# Questions about a minibinder for an SMI1/KNR4 family protein

The target is an SMI1/KNR4 family protein from Actinomycetes.

Target sequence: MVAGGEGAGESAGVGGPPRPVGELLEQDPRAAVELFAECELLRAEAAEAGVVLDDSPESLEALDQLLPRWRSDPELLDHLGNDAGFYLGTVVARTVPGAVWRLGGDGTPVVLLPSGRELAVVEDGLSWAESGAPELSQVYGEVSEG

Starting binder sequence: SQEELFAAQTIARNAEQSRYLLKRAPLLSPNDVEALKKKLAIIERNIPSVEEVPEDVKKLLPKIRKVIAEEDRKAAANR

In silico complex, binder last:
């Protein structure tokens, strides 16, 4: 009979608990998912080229086709890679059953696939912007098989 | 916490993208202006989740607001 009891309770002393940071995920998880999906620079740049990002797998192919348009502006591409990673994750989370967003230990979001694999979508998006590989549609095709 | 790290990364990402968009002024498209408005809202939404907002971000916010106000004024004049 080991009385392991309460070891680590934090006192919720007078004046309330320590201020929770990142409360959006706890109090309003839907708003957190909206933040992951916002991708506002990417959506704006695609719209300038006549492509509406509708969170569909087909829009990933459209993004892959747009990438050469942006090659003359490497500063823009540095920003779009992060957005493209979040957008890829949004499409996967919406369309692959059982796929969900998680925060990694460093605060970088990943998509947890039903297989238990964590898809590092931000890393994929940054690589896509830097070199064109992996294509976003190719990543989607690989994880949507099943 | 992971949530605090995510909030800090979110502020940083949207601040850098806002700085990029501000370099386009005065040639911002309507889509650019919409993106700036949303990025400002995202930054402001995440400020309570971090212990300290970097000083350069604090200085950036009024610059973003100024550009948005100027663009709204231009849009109103074109009606």
């Amino acid at each position: 009979m080991v009385a392991g009891g309460e070891g680590a309770g934090e006192s919720a002393g007078v004046g309330g608990p320590p201020r929770p940071v990142g409360e959006l995920l706890e109090q309003d998880p839907r708003a957190a998912v909206e933040l992951f999906a916002e991708c506002e620079l990417l959506r704006a740049e695609a719209a300038e080229a006549g492509v509406v990002l509708d969170d569909s797998p087909e829009s990933l192919e459209a993004l892959d086709q747009l990438l050469p348009r942006w090659r003359s502006d490497p500063e823009l591409l540095d920003h779009l890679g992060n957005d493209a990673g979040f957008y890829l994750g949004t499409v996967v989370a919406r369309t692959v059953p059982g796929a969900v967003w998680r925060l990694g230990g460093d605060g970088t979001p990943v998509v947890l696939l039903p297989s238990g694999r964590e898809l590092a979508v931000v890393e994929d998006g940054l690589s896509w912007a830097e070199s064109g590989a992996p294509e976003l549609s190719q990543v989607y095709g690989e994880v949507s098989e099943g | 916490s992971q949530e605090e790290l995510f909030a800090a990364q979110t502020i940083a990402r949207n601040a850098e993208q806002s700085r990029y968009l501000l370099k386009r002024a005065p040639l911002l498209s309507p889509n650019d202006v919409e993106a700036l408005k949303k990025k400002l809202a995202i930054i402001e939404r995440n400020i309570p989740s971090v212990e300290e907002v970097p000083e350069d971000v604090k200085k950036l916010l009024p610059k973003i607001r100024k550009v948005i106000a100027e663009e709204d004024r231009k849009a109103a004049a074109n009606r």

All structures and binding effects described here are predicted by computation rather than measured in a laboratory.

## Aromatic contacts and the start of helix 1

Binder Y20, in helix 1, hydrogen-bonds to target D73 and rests against E75, L76 and H79. Were the binder to carry Y20H, how would it fare relative to the starting design?

Far worse, by prediction, so the start remains the current lead. No reliable bound arrangement emerges. The shorter histidine probably cannot reach target D73 while covering the neighboring surface.

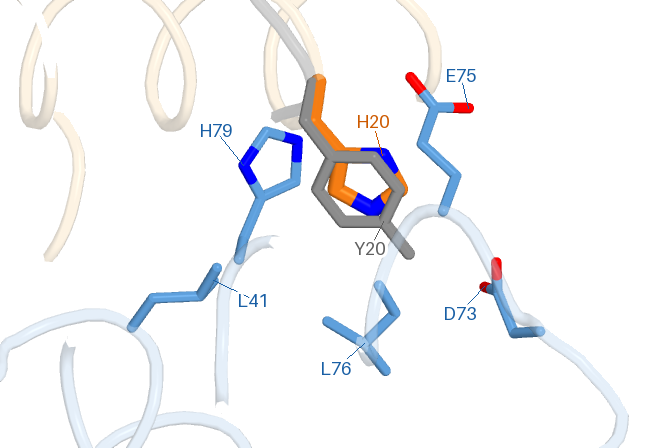
Y20H overlaid on the earlier pose, with the old side chain gray, the new one orange and target D73, E75, L76 and H79 blue. These views use one predicted model apiece and draw its polar contacts as dashes; the discussion ignores those that don't recur across predictions.

Binder E3 in helix 1 grazes target V21 and L103, while binder A35 in helix 2 lies against target E40. Which direction does affinity move with E3M and A35E together?

Sharply downward in the prediction, with no dependable placement of the binder. A glutamate facing target E40 could be repelled, though this variant alone cannot separate the edits.

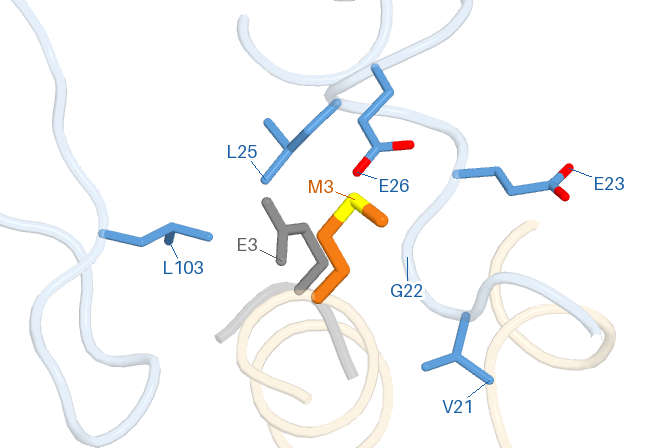
E3M overlaid on the earlier pose, near target V21, G22, L25 and L103.

Binder F6, in helix 1, nestles among target F36, F86, L103 and P109. Is F6T an upgrade or a downgrade for binding?

A large predicted downgrade, without a convincing complex. Small, polar threonine likely leaves this hydrophobic patch poorly covered.

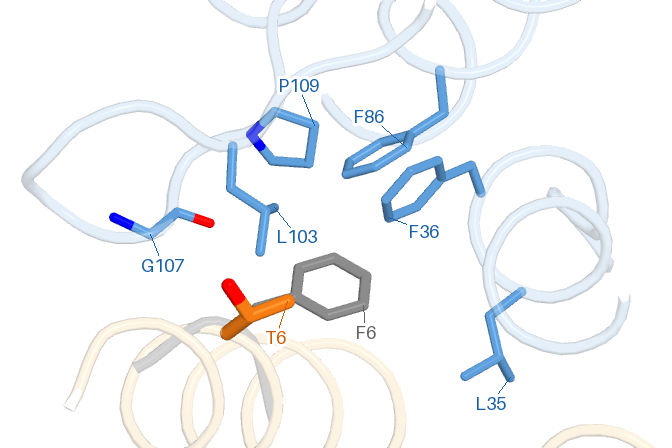
F6T overlaid on the earlier pose, among target F36, F86, L103 and P109.

Along helix 1 from F6 and its hydrophobic patch, binder R13 leans on target N82 and F86. Is binding worse or better with F6M plus R13L?

It is computed to be far worse, and the binder's position becomes uncertain. An aromatic ring and a positive charge disappear together, and either loss could be responsible.

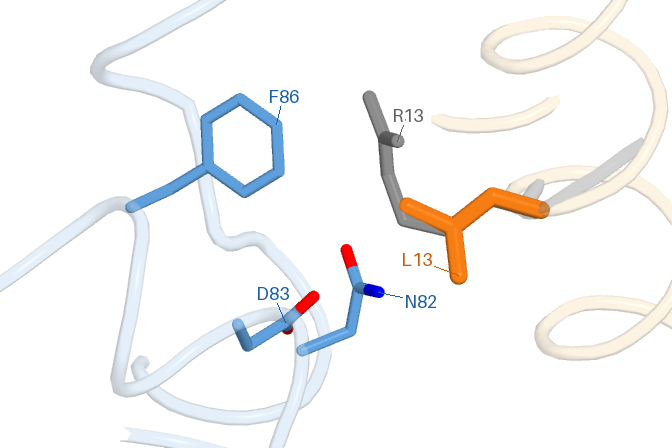
R13L overlaid on the earlier pose, beside target N82, D83 and F86.

Binder E3 makes only glancing contact with target V21 and L103. Could E3M alone give a tighter hold?

Yes, a much tighter predicted hold, and this variant becomes the current lead. The binder shifts, its M3 settles against target G22, L25 and L103, and its F6 reaches target V21. Methionine plausibly suits this nonpolar surface better than a charged carboxylate. The result also points to A35E as the harmful edit in the earlier pair.

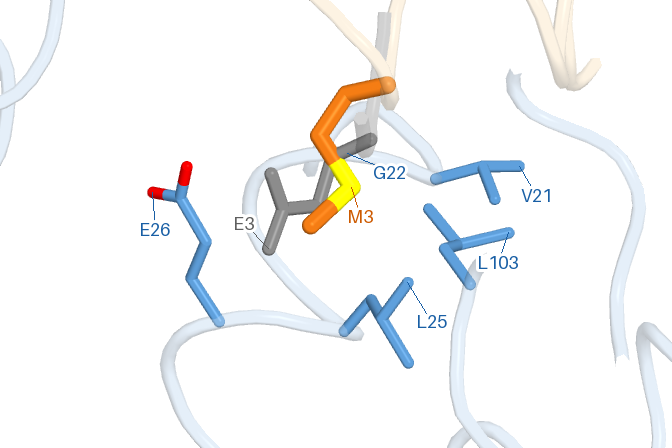
E3M with target V21, G22, L25, E26 and L103.

## Along the target's acidic loops and helices

Binder Q9, in helix 1, hydrogen-bonds to the backbone of target D106. How would a binder carrying Q9F fare against the current lead?

It is predicted to fare far worse. The new ring meets target F86, but the hydrogen bond is gone, the binder moves and its M3 leaves target L103. Phenylalanine may be too bulky to fit here without disturbing the surroundings.

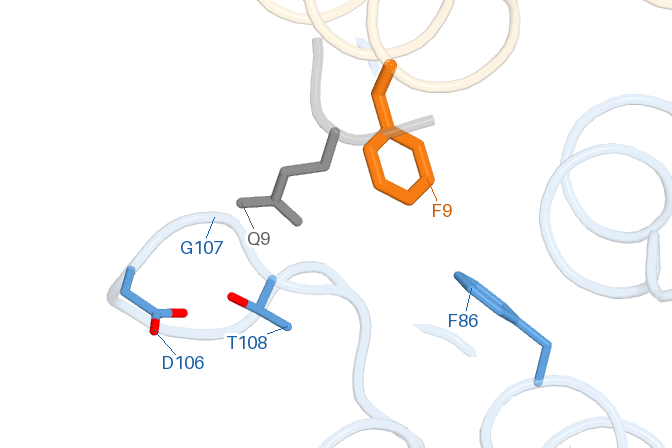
Q9F with target F86, D106, G107 and T108.

Binder R24, late in helix 1, forms a salt bridge with target E45. Which way does affinity move with R24M?

Predicted affinity falls steeply, and no trustworthy pose is found. Methionine keeps a long side chain but has no charge, which suggests that this acidic area needs a positive partner.

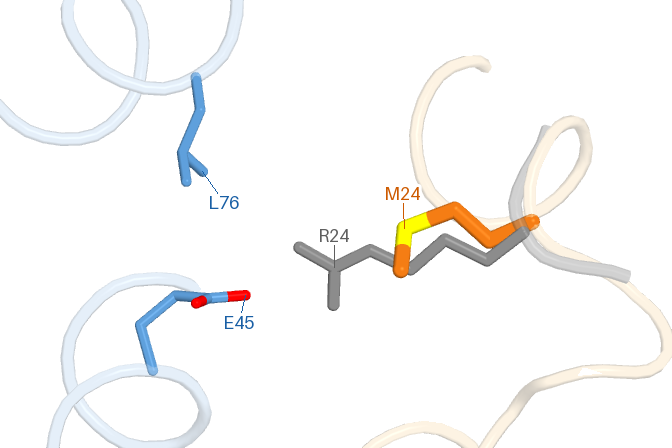
R24M overlaid on the earlier pose, near target E45 and L76.

In helix 1, binder L5 touches target D106, and binder Q9 bonds to that residue's backbone. Is L5K with Q9G an upgrade or a downgrade?

Neither; the prediction is a sideways move, and the edits are not kept. Binder K5 still touches target D106, while G9 has no lasting partner. Elsewhere, binder R13 bonds to the backbone of target F36, binder K39 pairs with target E38, and binder R45 meets target F36. These gains may offset the lost bond, and the trouble with Q9F now looks more like a matter of bulk.

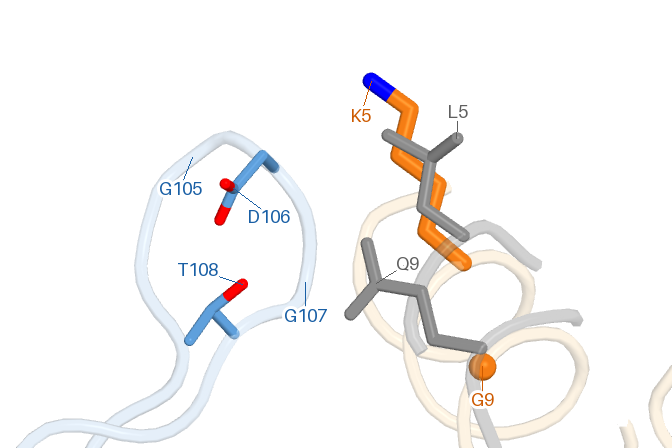
L5K and Q9G with target G105, D106, G107 and T108.

In the current lead, binder R13 bonds to the backbone of target E38, forms a salt bridge with D83 and lies along N82 and F86. Is binding worse or better with R13W?

Much worse, as modelled. Tryptophan touches target P18 and N82 in a shifted pose, while binder M3 loses target L103 and binder I42 loses target E38. A rigid, neutral ring probably cannot replace arginine's polar links.

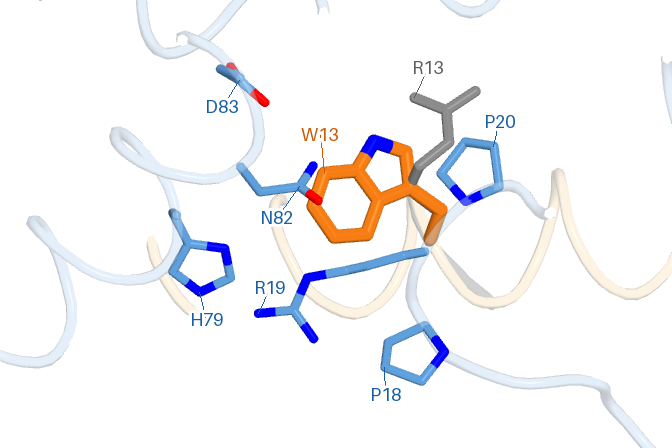
R13W with the old binder overlaid on the new pose, near target P18, H79, N82 and D83.

Binder K38, in helix 2, lies against target E40 and forms a salt bridge with it. Could K38A tighten the hold?

No, the expected hold stays similar, and the current lead stands. Alanine still touches target E40, though binder F6, Q17 and I42 lose their packing against target V21, L41 and E38, respectively. This salt bridge seems dispensable, perhaps because water competes for both charges.

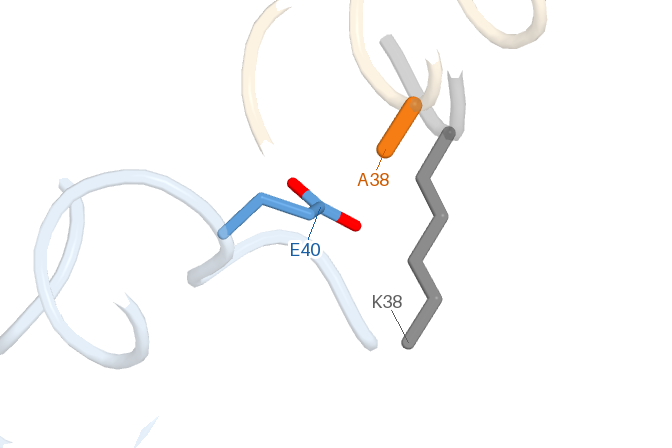
K38A with target E40.

Binder L5 rests on target D106, and binder P48 in helix 2 only brushes target P20. Were the binder to carry L5K and P48K, how would it fare?

On par with the current lead, by prediction, so neither edit is carried forward. Binder K5 keeps the contact with target D106, and K48 finds no stable partner. Lysine's hydrocarbon stem may stand in for leucine.

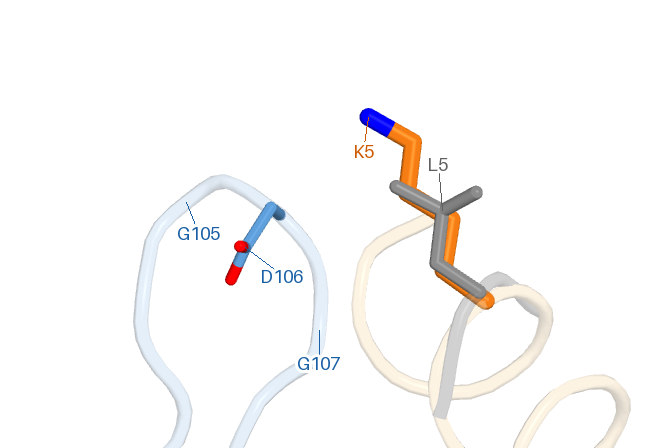
L5K with target G105, D106 and G107.

Binder Y20 bonds to target D73 and covers E75, L76 and H79, while S29 in the binder's loop bonds to target E48. Where does affinity go with Y20S and S29N?

Far downward in the computation, leaving the binding pose unresolved. Loss of the tyrosine is a plausible cause, given Y20H, but this pair does not isolate it.

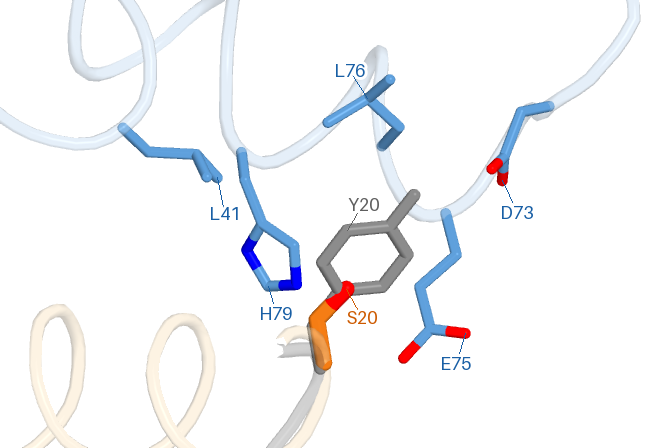
Y20S overlaid on the earlier pose, near target D73, E75, L76 and H79.

## Around target F36 and the nearby glutamates

Binder F6 now contacts target V21, F36, L103, G107 and P109. Is F6Y an upgrade or a downgrade?

Neither; predicted binding is about level, and phenylalanine stays. Tyrosine keeps target L103, G107 and P109, trades V21 and F36 for L35, and hydrogen-bonds to E38. The site appears to accept either ring, with the new bond perhaps balancing the cost of burying a hydroxyl.

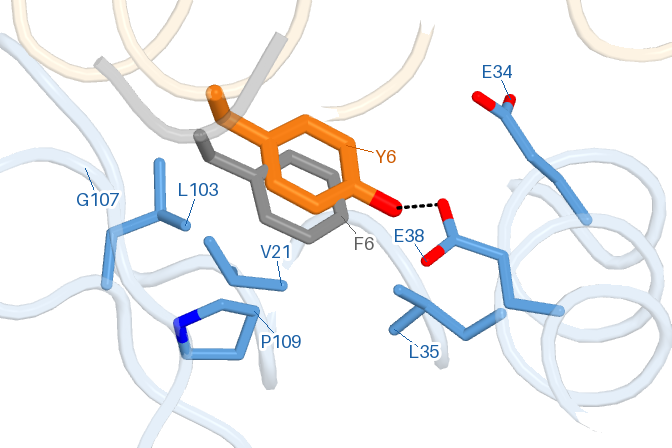
F6Y with target V21, L35, E38, L103, G107 and P109.

Binder F6 occupies that same hydrophobic patch, while binder D32 in helix 2 sits close to the like charge of target E45. Is binding worse or better with F6L and D32Q?

Better, by prediction, and the variant becomes the current lead. Binder L6 touches only target F36 and L103, while binder Q32 hydrogen-bonds to target E45. Binder T10 and R13 gain contacts with target F36, and binder R24 pairs with target D73. Binder Q2 loses target G104 and G105, and binder M3 loses target L103. Replacing repulsion with a hydrogen bond is a plausible explanation, although neither edit can be credited alone.

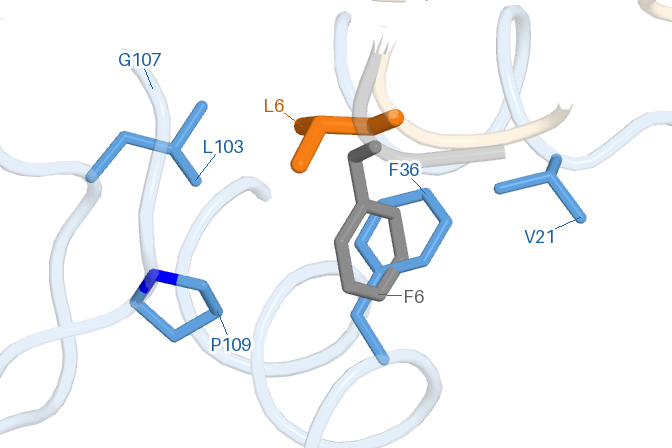
F6L with target V21, F36, L103, G107 and P109.

Binder A7 in helix 1 skims target F36, and binder S29 bonds to target E48. Could A7W with S29N give a tighter hold?

No, the modelled hold is similar, and the edits are left behind. Binder W7 reaches target L35 and binder N29 keeps the bond to target E48, but binder T10 and R45 lose target F36 and V21, respectively. Gains and losses may cancel. Asparagine looks acceptable in the loop, adding to the suspicion that Y20S drives the earlier drop.

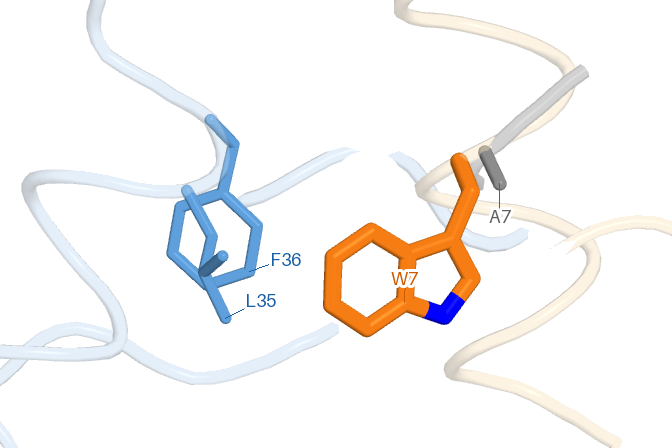
A7W with target L35 and F36.

Binder R13 bonds to the backbones of target F36 and E38, pairs with the charge of E38 and rests on N82 and F86. Binder S49, in helix 2, grazes target V21 and G22. How would R13K with S49V fare?

About as well as the current lead in the prediction, so it does not take over. Binder K13 keeps the backbone bond to target E38, forms salt bridges with E38 and D83, and touches F86. Binder V49 has no persistent contact, binder M3 loses target G22 and L25, and binder R45 loses target V21. Lysine likely preserves the main feature here, a positive charge on a flexible chain.

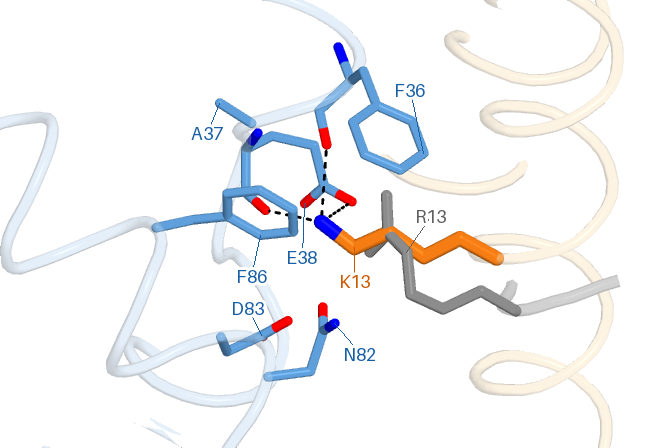
R13K with target F36, E38, N82, D83 and F86.

Binder L6 lies against target F36 and L103, and binder R45 in helix 2 against target V21. Is L6F with R45E an upgrade or a downgrade?

A predicted upgrade, making this the current lead. The restored ring contacts target V33, F36, L103, G107 and P109, and the binder's E45 rests on target F36. Binder M3 trades target G22 for P29, binder L5 meets target D106, and binder Q17 bonds to the backbone of target H79, while binder T10 leaves target F36. Fuller hydrophobic packing may help, but the share of each edit is unknown.

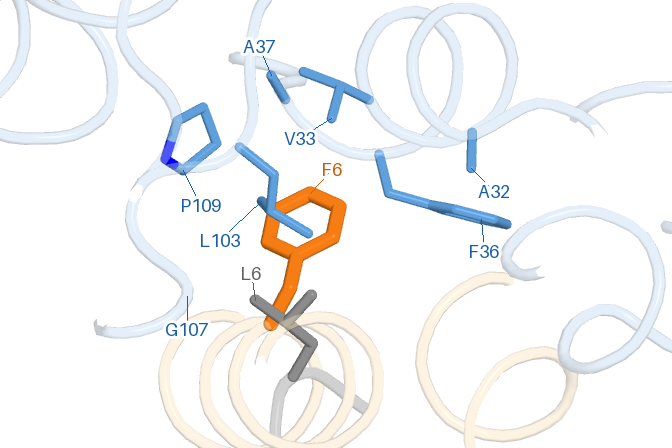
L6F with target V33, F36, L103, G107 and P109.

Binder R13 now forms salt bridges with target E38 and D83 alongside its backbone bonds and packing, while binder N46 in helix 2 hardly reaches target F36. Is binding worse or better with R13M and N46D?

Far worse, as computed, and the current lead is retained. Binder M13 keeps only the packing against target N82 and F86, and D46 has no steady partner. The binder shifts: its N14 and I42 lose target E38, although its Q2 and A35 gain target G104 and E40, respectively. Loss of the positive charge would fit the other variants at position 13, though N46D may contribute.

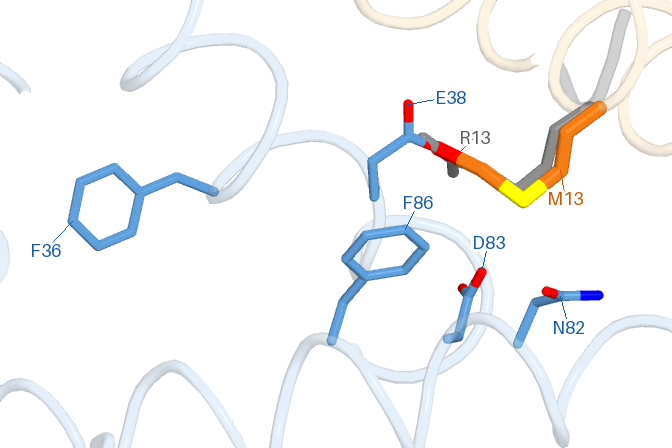
R13M with target F36, E38, N82, D83 and F86.

## The whole interface

The best design overall carries E3M, D32Q and R45E. It is predicted to bind far better than the start, with a confidently modelled interface.

Final binder sequence: SQMELFAAQTIARNAEQSRYLLKRAPLLSPNQVEALKKKLAIIEENIPSVEEVPEDVKKLLPKIRKVIAEEDRKAAANR

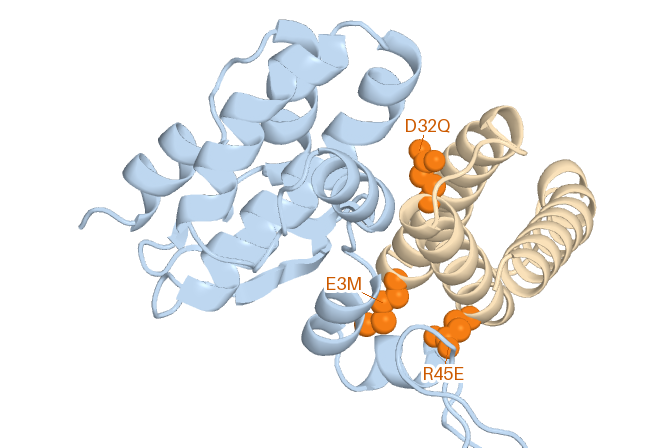
The whole final complex, with the target pale blue, the binder pale orange and the side chains that differ from the start as orange spheres.

What does this target want from a binder?

The predictions favor an interface carried mainly by binder helix 1. They favor methionine over glutamate at position 3 and a large hydrophobic side chain at 6, where phenylalanine and tyrosine both serve and leucine is tolerated alongside D32Q. Position 13 suits a long, positive side chain between target E38 and D83. Tyrosine at binder position 20 and arginine at 24 suit the acidic surface around target D73.

In binder helix 2, the best design has a neutral hydrogen-bonding residue at 32 and glutamate at 45, though each is supported only as part of a pair. Binder positions 5, 29 and 38 appear more forgiving. The predictions argue against a small polar residue at 6, a bulky ring at 9, a smaller side chain at 20, removal of the positive charge at 13 or 24, and an acid at 35 facing target E40.